Scientist: The target is a conserved protein from Sulfolobus acidocaldarius: MSIDKDFLLIQDMILAKTSIEKALLHVNSRNEKTVYSWVQRELSGFFRKYSKNKDLANDIIKIQECISKEDYICLKQQLLSTKKKIEDQIDLLYKSMYRRAS

The starting nanobody, numbered sequentially along its chain, is: QVQLQESGGGLVQAGGSLRLSCAAAGRSISNADEGWFRQAPGKEREFVGTMLWRTGSTYYADSVKGRFIISRDNAKNTVYLQMNSLKPEDTAVYYCAALYRDRRWGISGFYWGQGTQVTVSS

Predicted structure:
Amino acid sequence: MSIDKDFLLIQDMILAKTSIEKALLHVNSRNEKTVYSWVQRELSGFFRKYSKNKDLANDIIKIQECISKEDYICLKQQLLSTKKKIEDQIDLLYKSMYRRAS
Amino acid sequence: QVQLQESGGGLVQAGGSLRLSCAAAGRSISNADEGWFRQAPGKEREFVGTMLWRTGSTYYADSVKGRFIISRDNAKNTVYLQMNSLKPEDTAVYYCAALYRDRRWGISGFYWGQGTQVTVSS
């Protein structure tokens, strides 16, 4: 992967992380009856954009399952897990960029 | 948040020089990996060069290597692209980008400038 692709992919992953962070704000602020619709709405673009991303597709399925079951603990834990995975991918891309630049 | 503003674009004769500036507001540029990109009409945005803050290393696209030089002035919170021996093929809107990393959990910010037009006439 070229260094320009690293830059652009890092930006893309930061936007993905932001979507998850906004969803977590809903989890922490909405009541149990409405939180799932707020999260679904917040993440609709994220689901569409990354549903074929091999690194995130399984996380998306798990988030959607937690929403469908209205399982608050599942949803919060899965969103935190997905955020961590995205952060790890940003870290890997950043290190790769520096390796190519050396 | 961070705002990036490019300046220094304009019309220049082939063989001439221009110096682009990318001024940052909101955070210090001294902790950012900086990139320059350009986009000609009808073309995809292409990489021009980068300066990585941790190592000071610079890398350039083959099409500009030896002609373009990235530098920074931390006191002015500004990064520069010195463009020498300009060719008509260098005509494009030039964008700066800055990538910030938090030392905790890799929290990152990525910011684009609005662009500055460079036109190189033959």

Colleague: All structures and binding effects here are computed predictions, with no experimental measurements behind them.

Scientist: Should I expect T55I in the binder's CDR2 to change binding?

Colleague: Yes, for the better in the prediction, so it becomes the reference. Threonine rests against target Y98, while isoleucine also reaches target A101. Replacing the hydroxyl with more hydrocarbon probably suits this nonpolar patch.

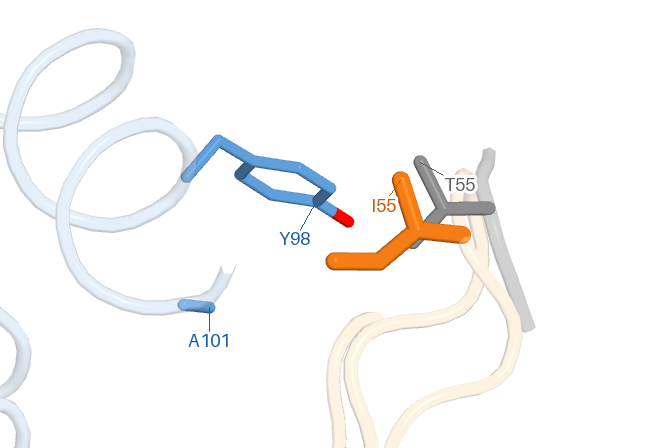
T55I beside target Y98 and A101, with the old side chain gray, the new one orange and target residues blue. Only one of the repeated predictions is pictured each time, with dashes for its possible hydrogen bonds; the text goes by what most predictions agree on, which may be fewer bonds.

Scientist: Compared with that reference, does L99F+S108T in CDR3 improve binding?

Colleague: No, predicted binding declines sharply, with no reliable binding position. Binder L99 normally sits against target F7, I10 and Y94, and binder S108 against target I14. Either larger replacement might crowd these helical surfaces.

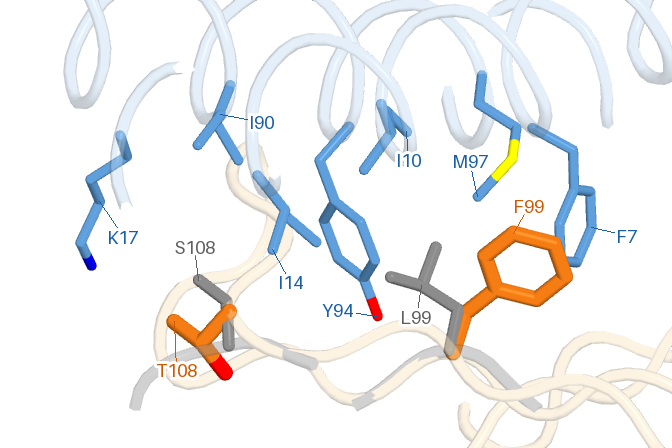
L99F+S108T laid onto the reference pose, near target F7, I10, I14 and Y94.

Scientist: Does F110T tighten or loosen the modelled complex?

Colleague: It loosens it greatly, leaving the orientation uncertain. This CDR3 phenylalanine lies against target F7 and Q11, and a small, polar threonine probably cannot cover the same surface.

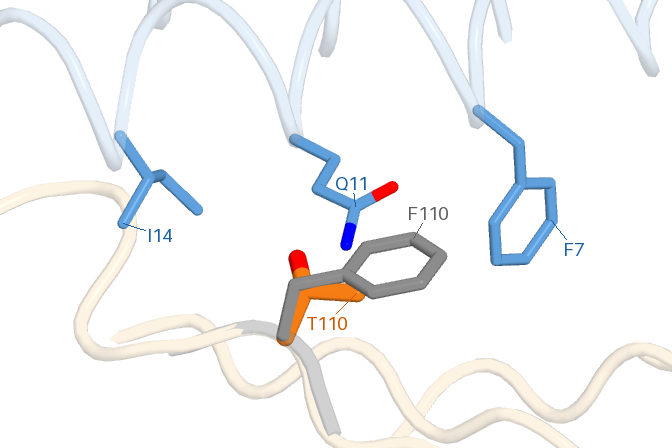
F110T laid onto the reference pose, near target F7, Q11 and I14.

Scientist: How does binding shift, if at all, with E34L+S108L?

Colleague: It shifts far downward in the prediction, and no dependable arrangement emerges. E34 in CDR1 only grazes target F7, while binder S108 meets target I14. Leucine may be too bulky at 108, but losing the glutamate could also matter.

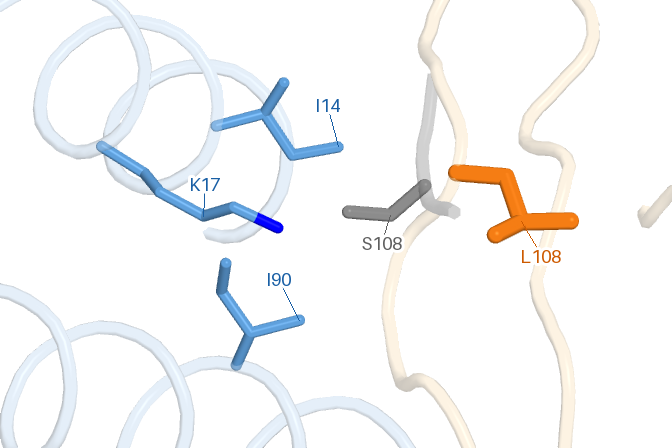
S108L laid onto the reference pose, near target I14, K17 and I90.

Scientist: Does Y59I in CDR2 weaken the interaction?

Colleague: No, the predicted interaction is essentially unaffected, and the reference stays. Isoleucine still touches target I3 but gives up tyrosine's packing and hydrogen bond to the backbone at target A101. Those contacts seem dispensable, although shifted CDR3 contacts may compensate.

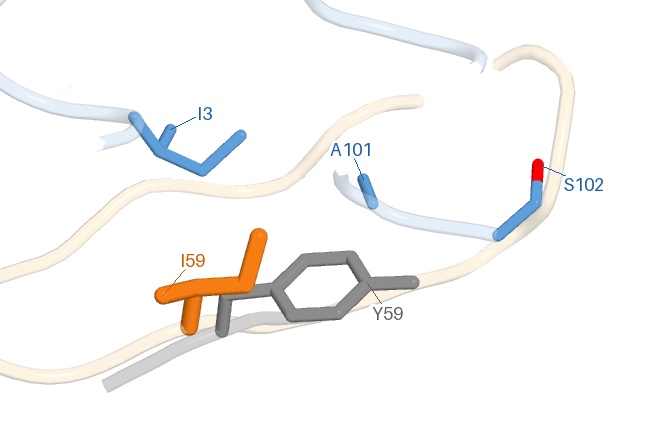
Y59I beside target I3, A101 and S102.

Scientist: Does R54N+R101K make the association less stable?

Colleague: Yes, the computed association is less stable. In CDR2, asparagine stays against target Y98 but loses arginine's hydrogen bonds to target Y94 and Y98. In CDR3, lysine keeps the salt bridge to target D91 but loses target E87 and I90. Either set of losses could contribute.

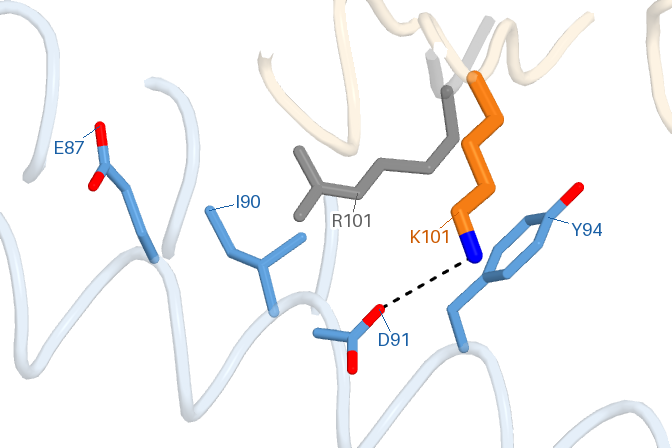
R101K beside target E87, I90, D91 and Y94.

Scientist: Should I expect Y59L+R101Y to leave binding intact or change it?

Colleague: Predicted binding changes for the better, and both mutations join T55I in the reference. Leucine retains target I3 and A101 without tyrosine's hydrogen bond. At binder position 101, salt bridges to target E87 and D91 give way to a tyrosine that lies along target I90, D91 and Y94 and hydrogen-bonds to D91. A ring with a polar tip plausibly suits that mixed surface, though this pair cannot separate the two contributions.

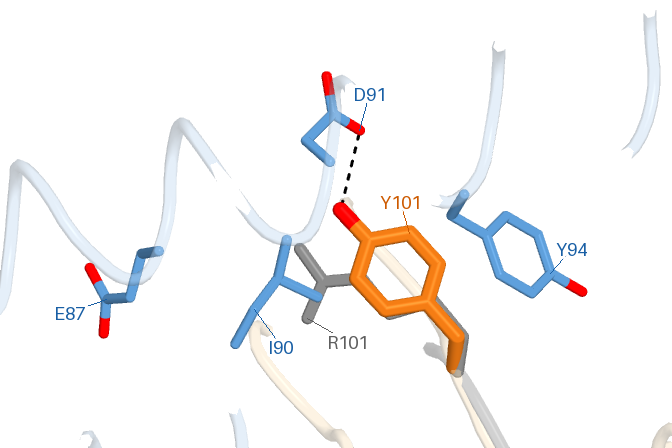
R101Y beside target E87, I90, D91 and Y94.

Scientist: Does R54I+G106D improve on this reference?

Colleague: No, predicted binding falls steeply, and the binder cannot be placed with confidence. Binder R54 had hydrogen bonds to target Y94 and Y98, and the backbone of G106 in CDR3 had one to target K17. Isoleucine lacks a polar side chain, and aspartate may restrict a loop shape that glycine allows.

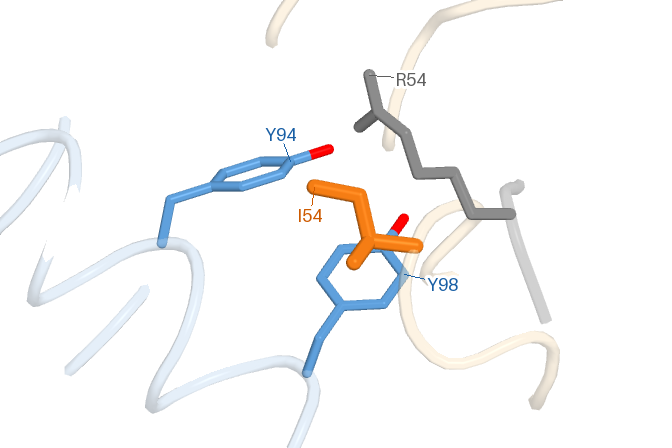
R54I laid onto the reference pose, near target Y94 and Y98.

Scientist: In the model, does W105L tighten or loosen the complex?

Colleague: It tightens it, so W105L is carried into the reference. Neither tryptophan nor leucine at this CDR3 position touches the target consistently, so the contacts do not explain the gain.

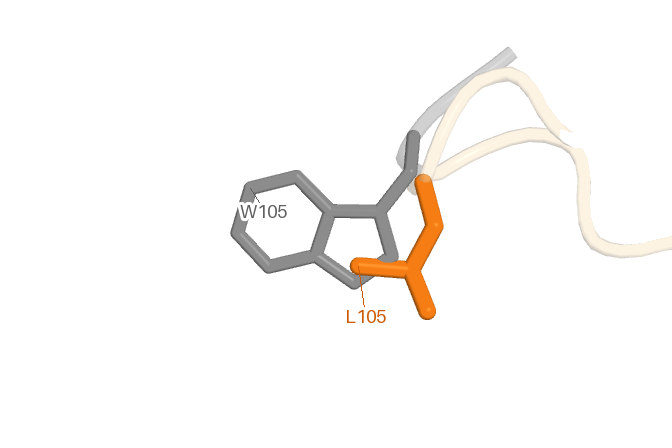
W105L, with no target residue close enough to draw.

Scientist: How does binding shift, if at all, with T50V+A97W?

Colleague: It shifts strongly downward in the prediction. T50 in CDR2 only brushes target I3 and F7, and A97 in CDR3 has no lasting contact. Both replacements press against target F7, but binder L99 loses target I10, and binder D33 and R54 lose their packing against target Y94. The added bulk may displace better contacts.

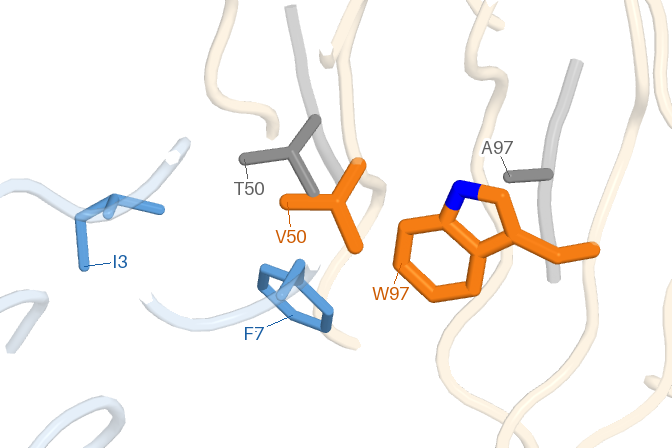
T50V+A97W beside target I3 and F7.

Scientist: Does W53A+R54N in CDR2 weaken the interaction?

Colleague: Yes, it weakens the predicted interaction. Both positions keep their backbone hydrogen bonds to target Y98, but the shorter asparagine loses arginine's packing and hydrogen bond with target Y94. That is a plausible cause, although removing the tryptophan ring may also count.

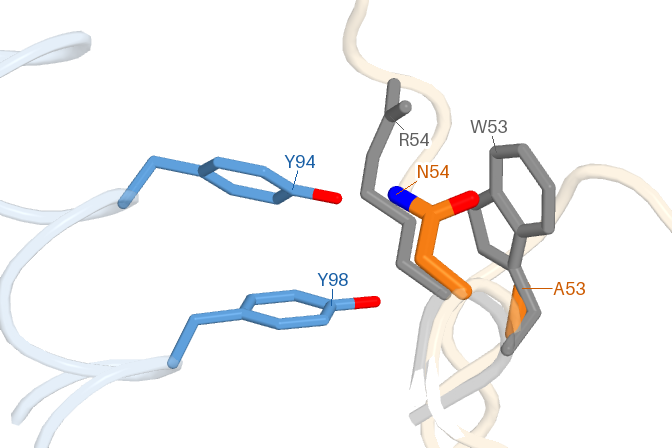
W53A+R54N beside target Y94 and Y98.

Scientist: Does L99R make the association less stable?

Colleague: Yes, far less stable in the model, with no trustworthy bound arrangement. Leucine fits among target F7, I10 and Y94. Arginine would put a longer, charged side chain into that hydrophobic cluster, where burying it is probably costly.

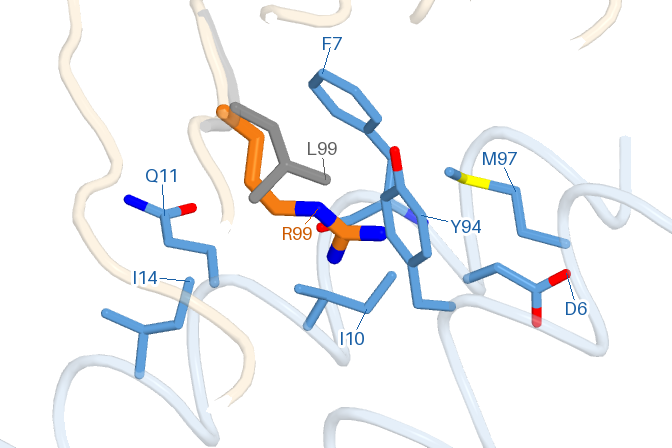
L99R laid onto the reference pose, near target F7, I10 and Y94.

Scientist: Should I expect L52Y+R103E to change binding?

Colleague: Yes, much for the worse, by prediction. In CDR2, tyrosine adds target M97 and A101 to leucine's contact with target Y98. In CDR3, however, arginine's salt bridges to target D88 and D91 disappear, and glutamate finds no steady partner. Repulsion from this acidic stretch is a likely factor, though the tyrosine may share the blame.

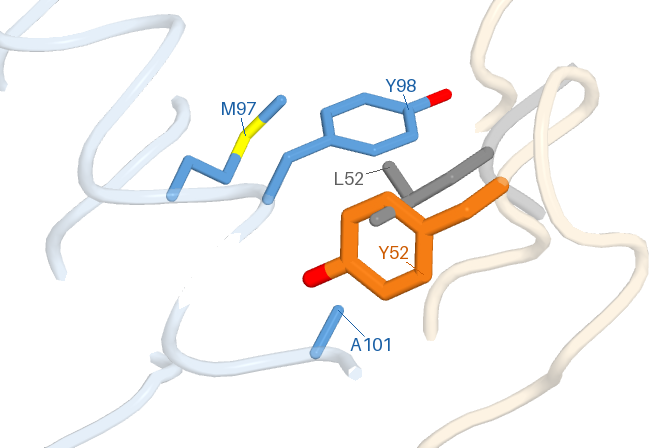
L52Y beside target M97, Y98 and A101.

Scientist: Against the reference, does L59F improve binding?

Colleague: No, predicted binding is on a par, so leucine stays. In this reference it touches only target I3, and phenylalanine adds target A101 without evident benefit. The position seems to accept several hydrophobic shapes.

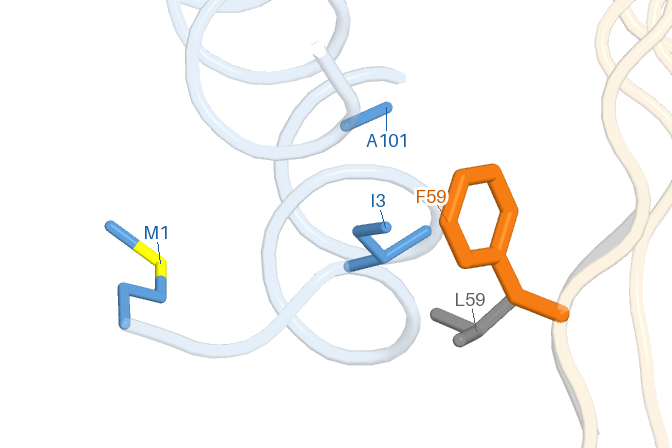
L59F beside target M1, I3 and A101.

Scientist: Does Y101F tighten or loosen the computed complex?

Colleague: It loosens it greatly. Removing just the hydroxyl eliminates the hydrogen bond to target D91 and the packing against target I90 and D91, leaving only Y94. Binder R54 also loses its hydrogen bond to target Y94, and binder R103 its salt bridge to target D88. The hydroxyl probably anchors the ring and helps organize nearby contacts.

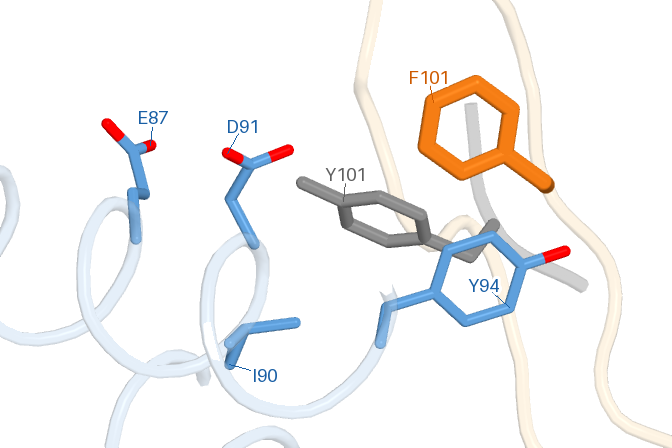
Y101F beside target E87, I90, D91 and Y94.

Scientist: Which way does binding shift, if at all, with S57T+L99W?

Colleague: Far downward in the prediction, with no convincing placement of the binder. S57 in CDR2 hardly reaches target A101, whereas binder L99 nestles among target F7, I10 and Y94. Tryptophan may overfill that space, consistent with the phenylalanine and arginine variants, but its effect is not isolated.

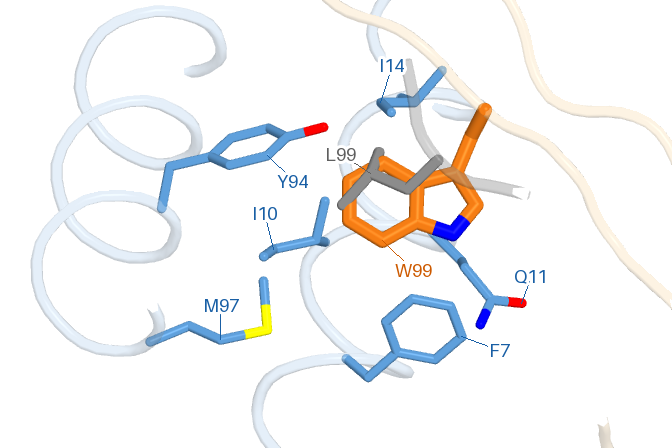
L99W beside target F7, I10, I14 and Y94.

Scientist: Does L52A weaken the interaction?

Colleague: Yes, the modelled interaction weakens. Alanine still touches target Y98 and a few contacts appear elsewhere, so the contacts alone do not explain the decline. Leucine may simply cover the ring more fully.

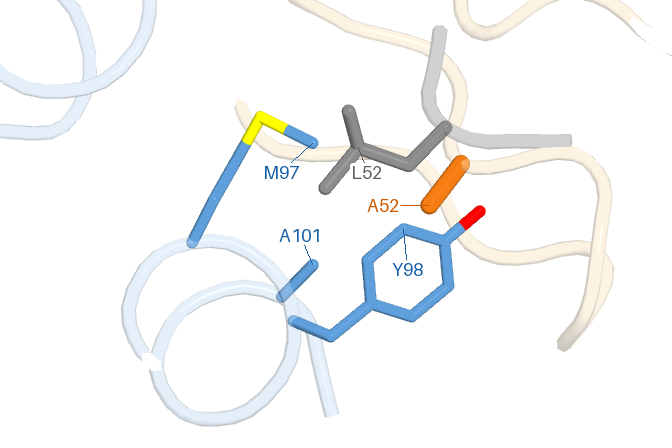
L52A beside target M97, Y98 and A101.

Scientist: Which design ranks best overall?

Colleague: The one carrying T55I+Y59L+R101Y+W105L, predicted to bind far better than the start, with a confidently modelled interface: QVQLQESGGGLVQAGGSLRLSCAAAGRSISNADEGWFRQAPGKEREFVGTMLWRIGSTLYADSVKGRFIISRDNAKNTVYLQMNSLKPEDTAVYYCAALYYDRRLGISGFYWGQGTQVTVSS

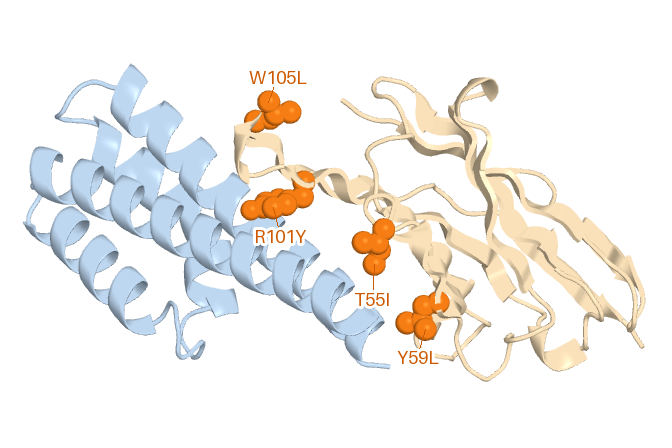
The final complex, with the target pale blue, the binder pale orange and side chains that differ from the start as orange spheres.

Scientist: What does this target want from a binder?

Colleague: The predictions favor closely fitted hydrophobic side chains around target F7: leucine at binder 99, which also meets target I10 and Y94, and phenylalanine at binder 110. Nearby, the binder's small S108 touches target I14 and hydrogen-bonds to target K17, while framework F37, F47 and W112 cover target D4, L8 and Q11.

Around target Y94 and Y98, they favor hydrogen bonds from binder D33 and R54, with nonpolar cover from binder L52 and I55. The target's acidic stretch suits binder Y101, with its hydroxyl on target D91, and a positive charge at binder 103. Binder 59 tolerates varied hydrophobic residues, and binder 105 does better with leucine than tryptophan for reasons that remain unclear.

In the binder, the predictions argue against arginine at 99, shrinking 52 or 110, and removing the hydroxyl at 101. Less certainly, because those mutations come in pairs, they also discourage extra bulk at 97, 99 or 108, replacing R54 or G106, and a negative charge at 103.